# Mutating a minibinder against D,D-heptose 1,7-bisphosphate phosphatase

The target is D,D-heptose 1,7-bisphosphate phosphatase from a Chloroflexota bacterium.

Target sequence: MEFDLLKYRLAIFDIDGTLTEIKPEVLARQRRLVTPNYLGEQQAKPGVIQKLAELQMMGMQIALATNRGGVAFGYTSLEQAQALAQEAADLCQIPQAGVYVCPYHAKARGPRAVWEFAQESDFRKPQPGMLLQAMADYQTAVPETFFVGDLETDRQAAENAGVDFFWAAEFFGSVTPRF

Starting binder: MITITIFIKKDKDGNLYTKVKVSNGKERISPFEPISEEYLEEYLEIAEEFAKRNGVRIEVEYLK

The two are predicted to dock like this:
């Protein structure tokens, strides 16, 4: 199945389960891990590097948008969450990509919860804040932008931002970048 | 006719950068962006296959 991508100038991607996966050897120790805790735990999914390079050949720019509510719960630091997101960009051969990390989670509670981030935020998907910020930073309009993700909250964030959305499995399995 | 031009430059410290220009009635030009020496060959192979698949012209220019 082919999609006409000619109108787009900015492609925004979720990270975990969309561009990257946890390495098998890490999963053997920590079953059901979805978000890496440490550098070196994640890898690019098959076909991601090629697809992103093809988007670049169409003249698109690429950005990443991820929720990292573990910061609000105190399970990780903002610096570590940012480093892990940048690692994903590096592994996918897009080290220049804008990386948008949301540390907020209104339901963060417990002895390690970080008050600064234990709040509602329009930056946290399904709210559109990260997508809107990326569009502003890249000076692109809604019709020139799309978002790719693997969760319903990703689809809702795109809907709330007014941008087109692709499911990750469909995008990497079926969408062929063409002129 | 659509043309993809990939510019490659190396700075004085040996770091590599690429820039993509796409001419499709209008021009889209990326900034220079870092690329590793070990990925560059694969990147160019992807670009060549993309150009063939799309029936478009591709040019590679080494700057300096």
């Amino acid at each position: 199945m082919e999609f006409d991508l000619l109108k787009y100038r900015l492609a925004i991607f979720d990270i975990d389960g969309t561009l990257t996966e946890i390495k098998p050897e890490v999963l053997a120790r920590q079953r059901r891990l979805v978000t890496p805790n440490y550098l070196g735990e994640q890898q690019a999914k098959p076909g991601v590097i090629q697809k992103l390079a093809e988007l670049q050949m169409m003249g698109m720019q690429i950005a990443l948008a991820t929720n990292r509510g573990g910061v609000a719960f105190g399970y990780t630091s903002l610096e570590q969450a940012q480093a892990l997101a940048q690692e994903a960009a590096d592994l996918c051969q897009i080290p220049q990509a804008g990386v948008y990390v949301c540390p907020y989670h209104a339901k963060a509670r417990g002895p390690r919860a970080v008050w600064e981030f234990a709040q509602e935020s329009d930056f946290r998907k399904p709210q559109p804040g990260m997508l809107l910020q990326a569009m502003a930073d890249y000076q692109t309009a809604v019709p020139e932008t799309f978002f790719v993700g693997d969760l319903e909250t990703d689809r809702q964030a795109a809907e709330n931002a007014g941008v087109d959305f692709f499911w990750a499995a469909e995008f990497f399995g079926s969408v062929t970048p063409r002129f | 006719m659509i043309t993809i031009t990939i510019f490659i430059k190396k700075d004085k410290d040996g770091n590599l950068y690429t820039k993509v220009k796409v001419s499709n009635g209008k021009e889209r030009i990326s900034p220079f962006e870092p690329i590793s020496e070990e990925y560059l060959e694969e990147y160019l192979e992807i670009a060549e296959e993309f150009a063939k698949r799309n029936g478009v012209r591709i040019e590679v220019e080494y700057l300096k």

Every structure and outcome here comes from computation, and none has been measured in the lab.

## 1. N54Y

Binder N54, on the helix, lies against the target's last residue, F179, and hydrogen bonds to its backbone. Switching to tyrosine is expected to enhance affinity, and this candidate becomes the baseline.

Y54 gives up the hydrogen bond but packs against both P177 and F179 of the target. An aromatic ring suits proline and phenylalanine neighbours, which probably explains the gain. Nearby packing shifts too: binder I4 and V22 lose F179 and I6 loses M57, while binder I46 picks up M57 and P31 reaches Q61.

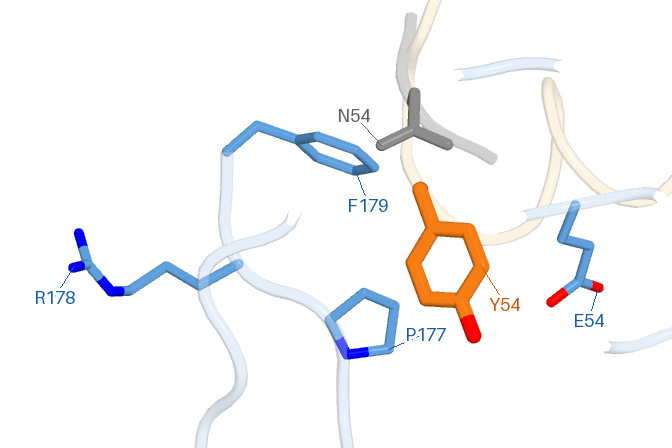
N54Y beside target E54, P177, R178 and F179, with the old side chain in gray, the new one in orange and target residues in blue. The close-ups each come from a single predicted structure, whose polar contacts are dashed; the description keeps to bonds found in a majority of the models.

## 2. E33V + E49S

Binder E33 sits in a loop and hydrogen bonds to target Q56 and Q96, while E49, on the binder's helix, has no consistent partner. Predicted binding is stronger, so both mutations join the baseline.

V33 rests against Q96 without those hydrogen bonds, S49 still makes no lasting contact, and binder N24 now meets target L6. Removing negative charge might help, but the contacts offer no clear explanation, and neither mutation can be credited alone.

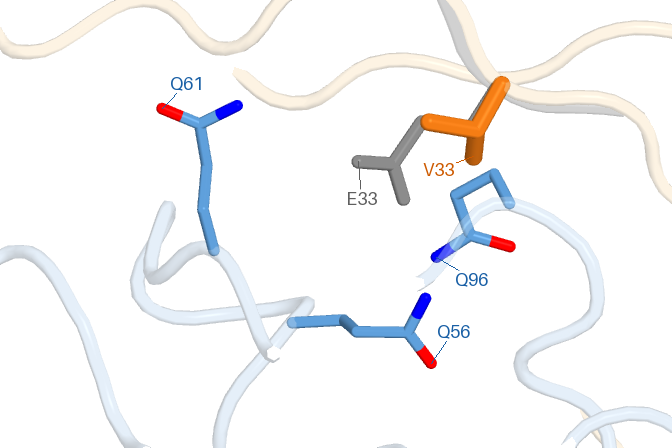
E33V with target Q56, Q61 and Q96.

## 3. P34L + Y39W

The binder's loop residue P34 only grazes target Q96. Y39, early in its helix, lies against target I49 and Q93. Together these mutations are expected to reduce affinity, and the baseline stays.

L34 remains marginal, while W39 keeps the tyrosine's partners and adds target A53. Touching more of the target is evidently not enough. The larger ring may fit awkwardly, or the loop may miss the rigidity of proline.

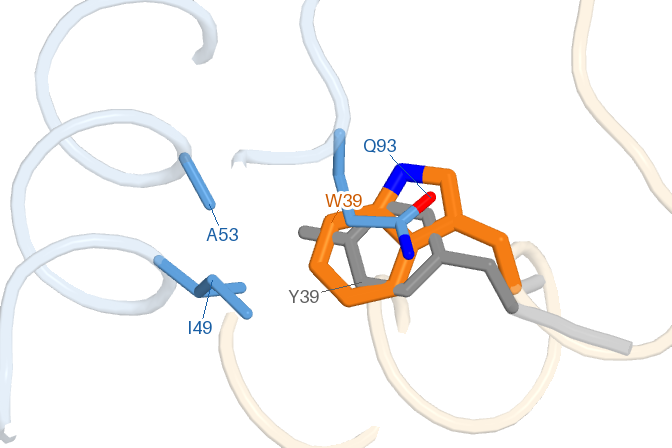
Y39W with target I49, A53 and Q93.

## 4. E42Q + V56I

Binder E42, on the helix, brushes target I49, and V56, in the loop after the helix, sits against target F179. This pair gives stronger predicted binding and is carried forward.

The partners do not change: Q42 still skims I49 and I56 still meets F179. Isoleucine could cover the phenyl ring a little better, and a neutral glutamine could be easier to accommodate near a hydrophobic side chain. Either or both may be responsible.

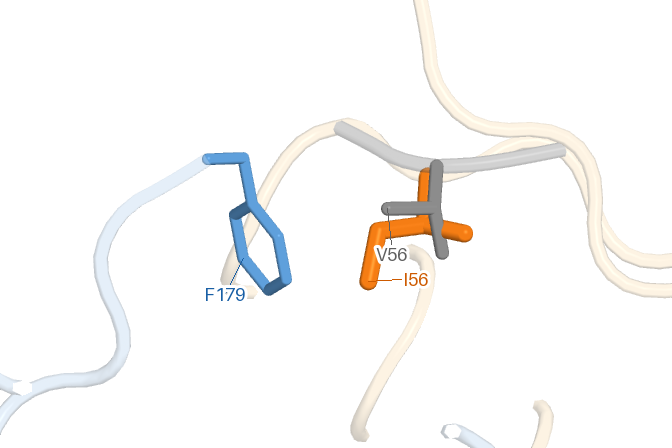
V56I next to target F179.

## 5. V33A

Binder V33 rests on target Q96. Trimming it to alanine leaves predicted binding about the same, so the baseline keeps valine.

A33 still reaches Q96, and binder P31 makes contact with target Q61. Valine's extra bulk seems to contribute little, which suggests that a small side chain is sufficient at this position.

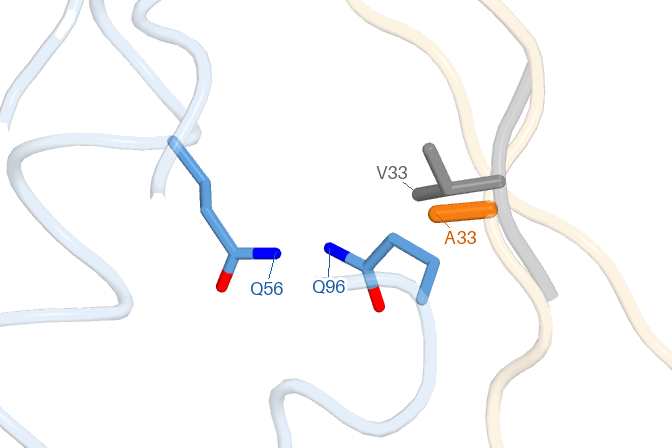
V33A with target Q56 and Q96.

## 6. V22L + Y39Q

Binder V22, on the second strand, contacts target M58, and Y39 lies against target I49 and Q93. Predicted binding is much weaker with this pair, and neither mutation is kept.

L22 holds M58 and extends to target L6. Q39 retains Q93 but loses I49, while binder Q42 forms a hydrogen bond to Q93. Losing the aromatic cover on I49 is a plausible cost. Leucine may add another, since it generally favours strands less than valine does.

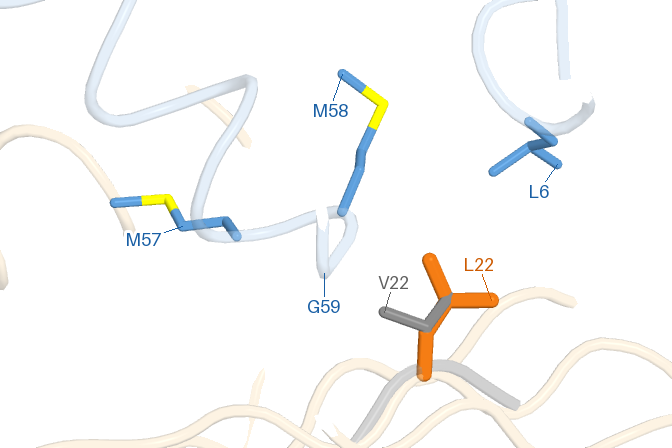
V22L among target L6, M57, M58 and G59.

## 7. K26E

K26 is in a binder loop and has no regular contact with the target. Reversing its charge is expected to leave affinity essentially unchanged, and the baseline stands.

E26 finds no partner either, although binder P31 again touches target Q61. The position is probably too far from the target for its charge to matter much.

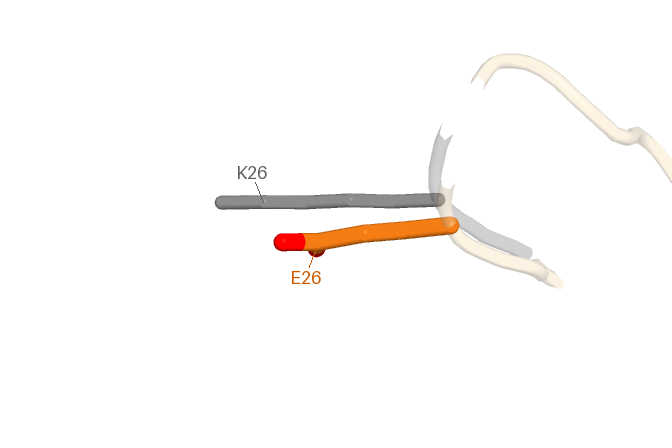
K26E, with no target residue close enough to be drawn.

## 8. I4M + Y54F

Binder I4, on the first strand, touches target M57, and binder Y54 covers target P177 and F179. This candidate is expected to reduce affinity sharply, so it is set aside.

M4 and F54 keep the same partners as the residues they replace, so the contacts do not account for the drop. The tyrosine hydroxyl may matter, or flexible methionine may support the binder's sheet less well than branched isoleucine. The pair cannot separate these possibilities.

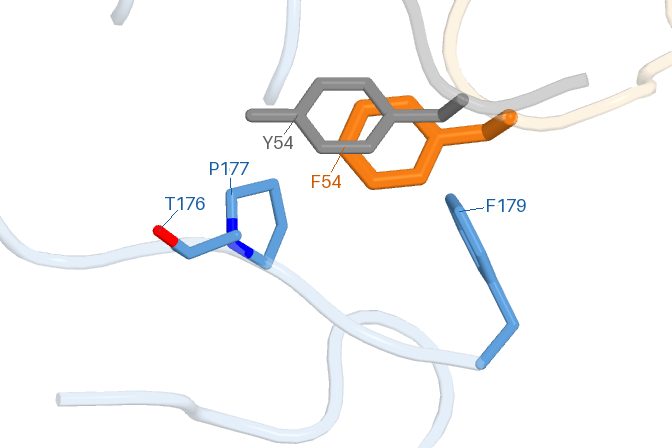
Y54F with target T176, P177 and F179.

## 9. V20N + V22I

Both valines are on the binder's second strand, V20 against target M57 and V22 against target M58. Predicted binding hardly moves, and the baseline keeps both.

N20 stays on M57 and adds a hydrogen bond to the backbone of target Q56. I22 touches both methionines. These additions may simply offset the cost of placing a polar residue beside a hydrophobic patch, though opposing effects of the two mutations could be hidden here.

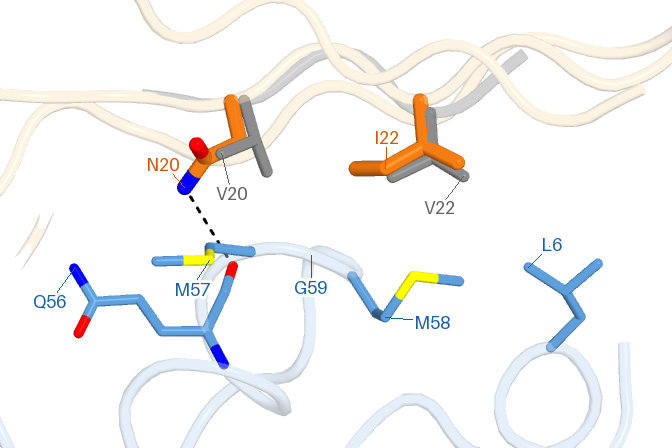
V20N + V22I with target L6, Q56, M57, M58 and G59.

## 10. R28E + Y54N

Binder R28, on the third strand, hydrogen bonds to the backbone of target L6, Y8 and M58. It also lies against G59 and R9, despite sharing the latter's positive charge. Binder Y54 covers target P177 and F179. Predicted binding is far weaker, and the baseline is retained.

E28 loses the hydrogen bonds and only just reaches M58, while N54 touches target R178 in place of the tyrosine's partners. Binder I4 also loses M57, and F50 loses M58 while gaining T176. Glutamate might look like a good match for target R9, but it cannot donate hydrogen bonds to backbone carbonyls as arginine does. Undoing the first candidate's mutation probably contributes as well.

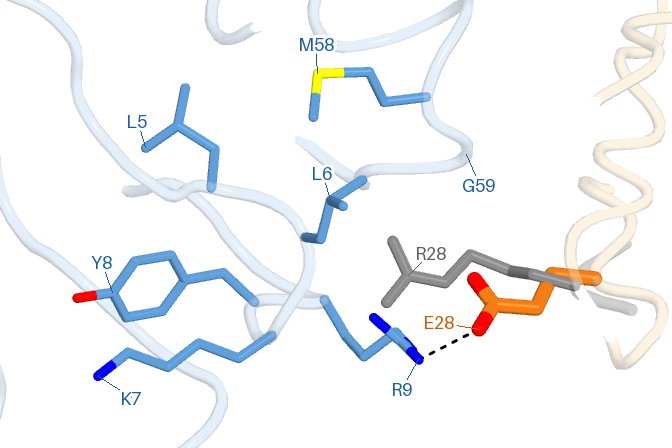
R28E with target L6, Y8, R9, M58 and G59 among the surrounding residues.

## 11. V22W + Y54L

Binder V22 contacts target M58, and binder Y54 lies on target P177 and F179. The combination is expected to reduce affinity and is not adopted.

W22 spans target L6, M58 and F179 and hydrogen bonds to the backbone of M57. Its neighbours fare less well: binder I2 loses F179, I4 loses M57 and R28 loses G59. L54 keeps F179 but no longer reaches P177. Tryptophan may be displacing existing packing, and leucine may be too small to stand in for tyrosine.

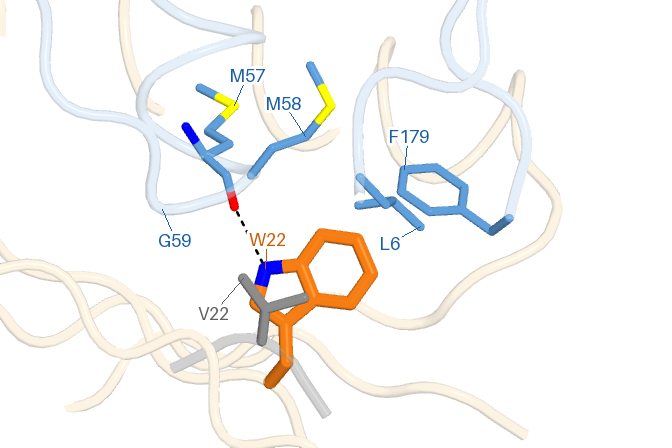
V22W with target L6, M57, M58, G59 and F179.

## 12. S36F

S36, in the binder loop leading into the helix, makes only glancing contact with target Q93. With phenylalanine here, predicted binding is about level with the baseline, which stays as it is.

F36 reaches target D90 and P95, while binder R28 gains packing with L6 and P31 with Q61. The ring probably lies on an exposed, partly polar edge, where it buries too little hydrophobic surface to help.

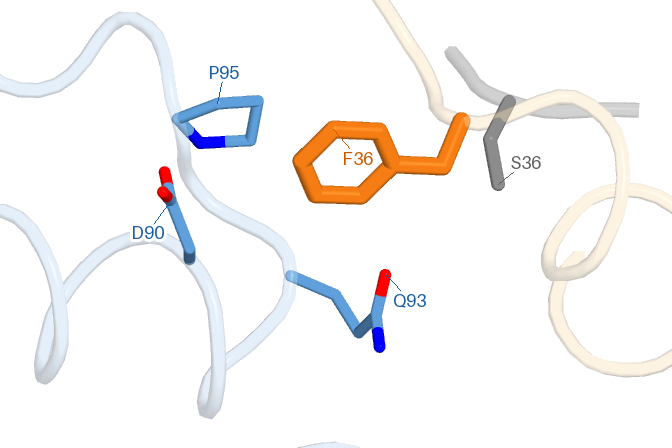
S36F near target D90, Q93 and P95.

## 13. I2V + Q42M

Binder I2, on the first strand, touches target F179, and binder Q42 skims target I49. No real change in affinity is expected, so neither mutation is carried forward.

V2 still reaches F179, and M42 makes fuller contact with I49. Both positions may be tolerant, or a small loss from shortening one side chain may cancel a small gain from the other.

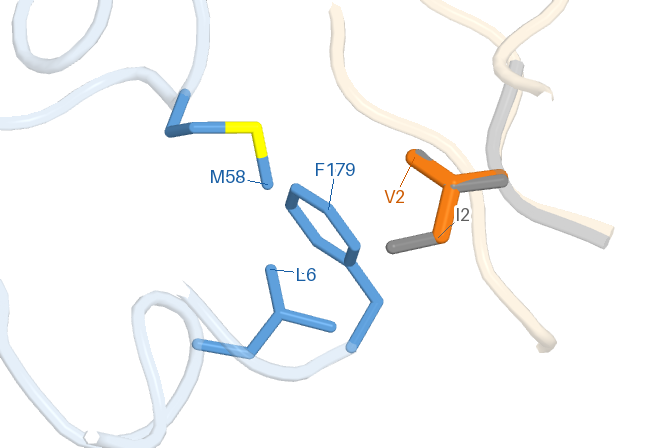
I2V with target L6, M58 and F179.

## 14. F50W + Y54D

Binder F50 sits in the heart of the interface, reaching from the helix to target E54, M57, M58 and F179. A turn further along, binder Y54 covers target P177 and F179. Predicted binding is drastically weaker, and the baseline is unchanged.

The candidate cannot be placed reliably on the target, so its contacts are unknown. Tryptophan may be too large for the space phenylalanine fills, and aspartate would bring a charge to a nonpolar contact. Either could disrupt the fit.

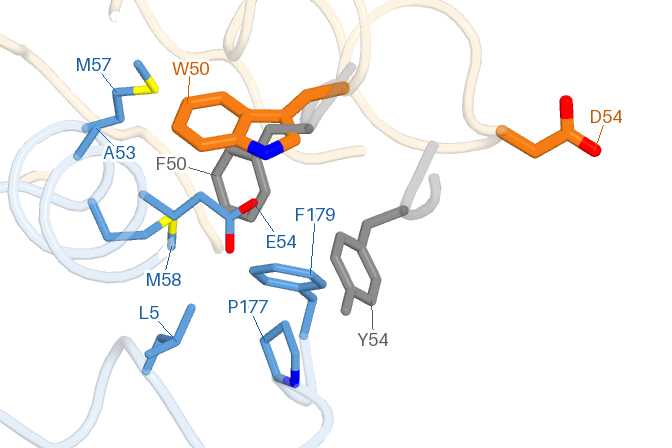
F50W + Y54D laid onto the baseline's pose, with target E54, M57, M58, P177 and F179 among the residues shown.

## 15. Y43L + Y54F

Y43, on the binder's helix, lies across target A53 and M57, while binder Y54 meets target P177 and F179. This pair is expected to reduce affinity greatly and is dropped.

Again the modelled binding position is too uncertain to read contacts from. Leucine may fail to cover the surface that the ring of Y43 does. Y54F has now appeared in two much weaker predictions, which casts suspicion on losing the hydroxyl, but each time another mutation could be to blame.

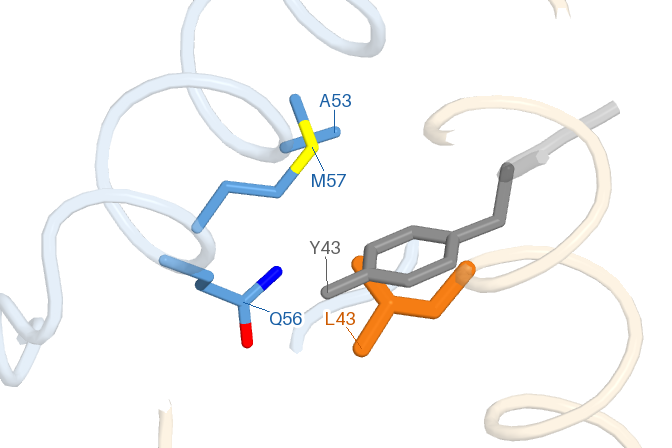
Y43L with target A53, Q56 and M57.

## 16. N24Y + I46S

Binder N24, in a loop, touches target L6. I46, on the binder's helix, fits against target Q50, A53 and M57. Predicted binding is much weaker, so the baseline keeps both residues.

Y24 stays on L6, and binder R28 gains packing with L6 and a hydrogen bond to the backbone of target L5. S46, however, loses Q50 and A53 and scarcely reaches M57. A gap left by the small polar serine is the likelier cause, although the mutations are not tested separately.

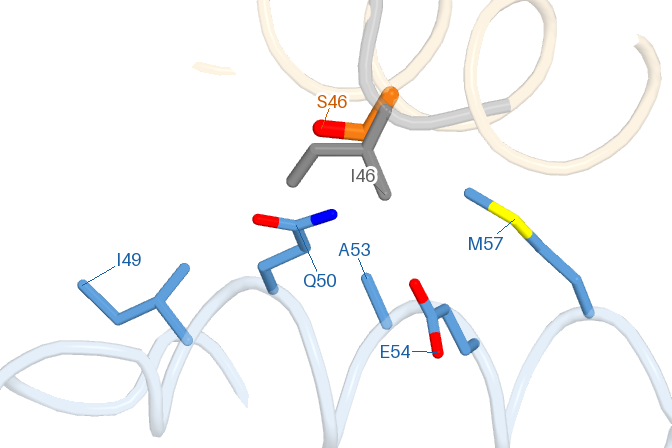
I46S with target I49, Q50, A53, E54 and M57.

## 17. Y39T

Binder Y39 lies against target I49 and Q93. Replacing it with threonine is expected to reduce affinity, and tyrosine stays.

T39 keeps Q93 but loses I49, and a new hydrogen bond from binder Q42 to Q93 does not compensate. The same pattern appears with Y39Q, and here the mutation stands alone, supporting the idea that covering I49 matters. Since the tryptophan candidate retains I49 and still has weaker predicted binding, the precise fit may count too.

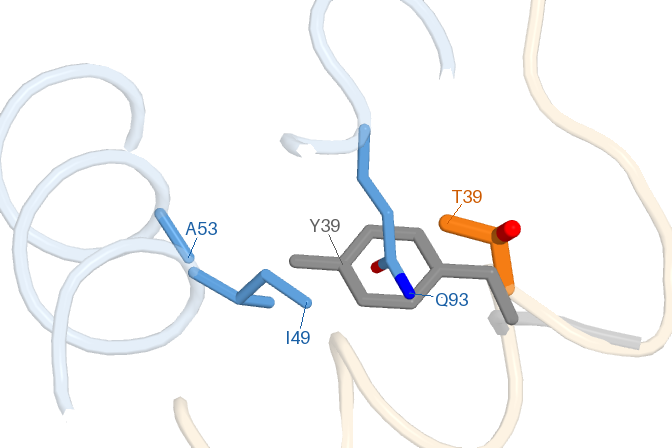
Y39T with target I49, A53 and Q93.

## What the predictions favour

The best design is candidate 4, which carries E33V + E42Q + E49S + N54Y + V56I. Its predicted binding is far stronger than that of the starting binder, and its interface is modelled with confidence.

Final binder: MITITIFIKKDKDGNLYTKVKVSNGKERISPFVPISEEYLEQYLEIAESFAKRYGIRIEVEYLK

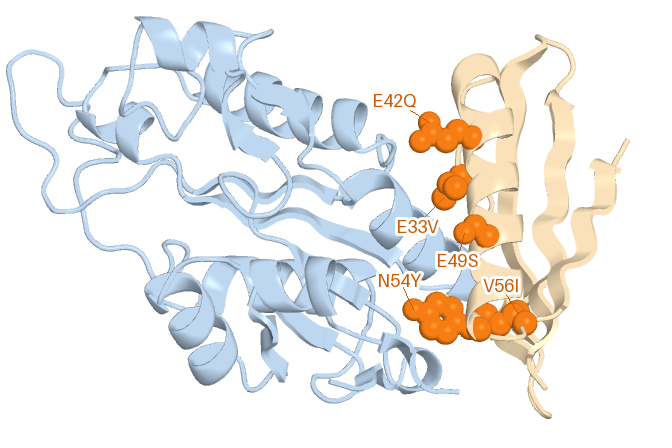
The final complex, with the target in pale blue, the binder in pale orange and side chains that differ from the start as orange spheres.

The predictions favour close hydrophobic packing around target A53, M57 and M58. The binder's helix supplies Y43, I46, A47 and F50, and its strands add the branched side chains of I4, V20 and V22. At the target's tail, tyrosine is favoured at binder position 54, covering P177 and F179, and it is the only improvement isolated by a single mutation. Aliphatic residues at binder positions 2 and 56 complete the packing on F179. At the other end of the helix, binder Y39 is the preferred cover for target I49 and Q93.

The main polar contacts come from binder arginines. R28 donates hydrogen bonds to the target backbone at L6, Y8 and M58, and R53 forms a salt bridge with target E54, though that position is never varied. Binder positions 26, 33 and 36 look more forgiving.

The predictions argue against shortening Y39. With less certainty, because the mutations come in pairs, they also argue against replacing Y54, shrinking Y43 or I46, reversing the charge of R28, or putting tryptophan at binder positions 22, 39 or 50. Extra contacts alone bring little, and this target appears to prefer side chains that fit its hydrophobic surface without disturbing their neighbours.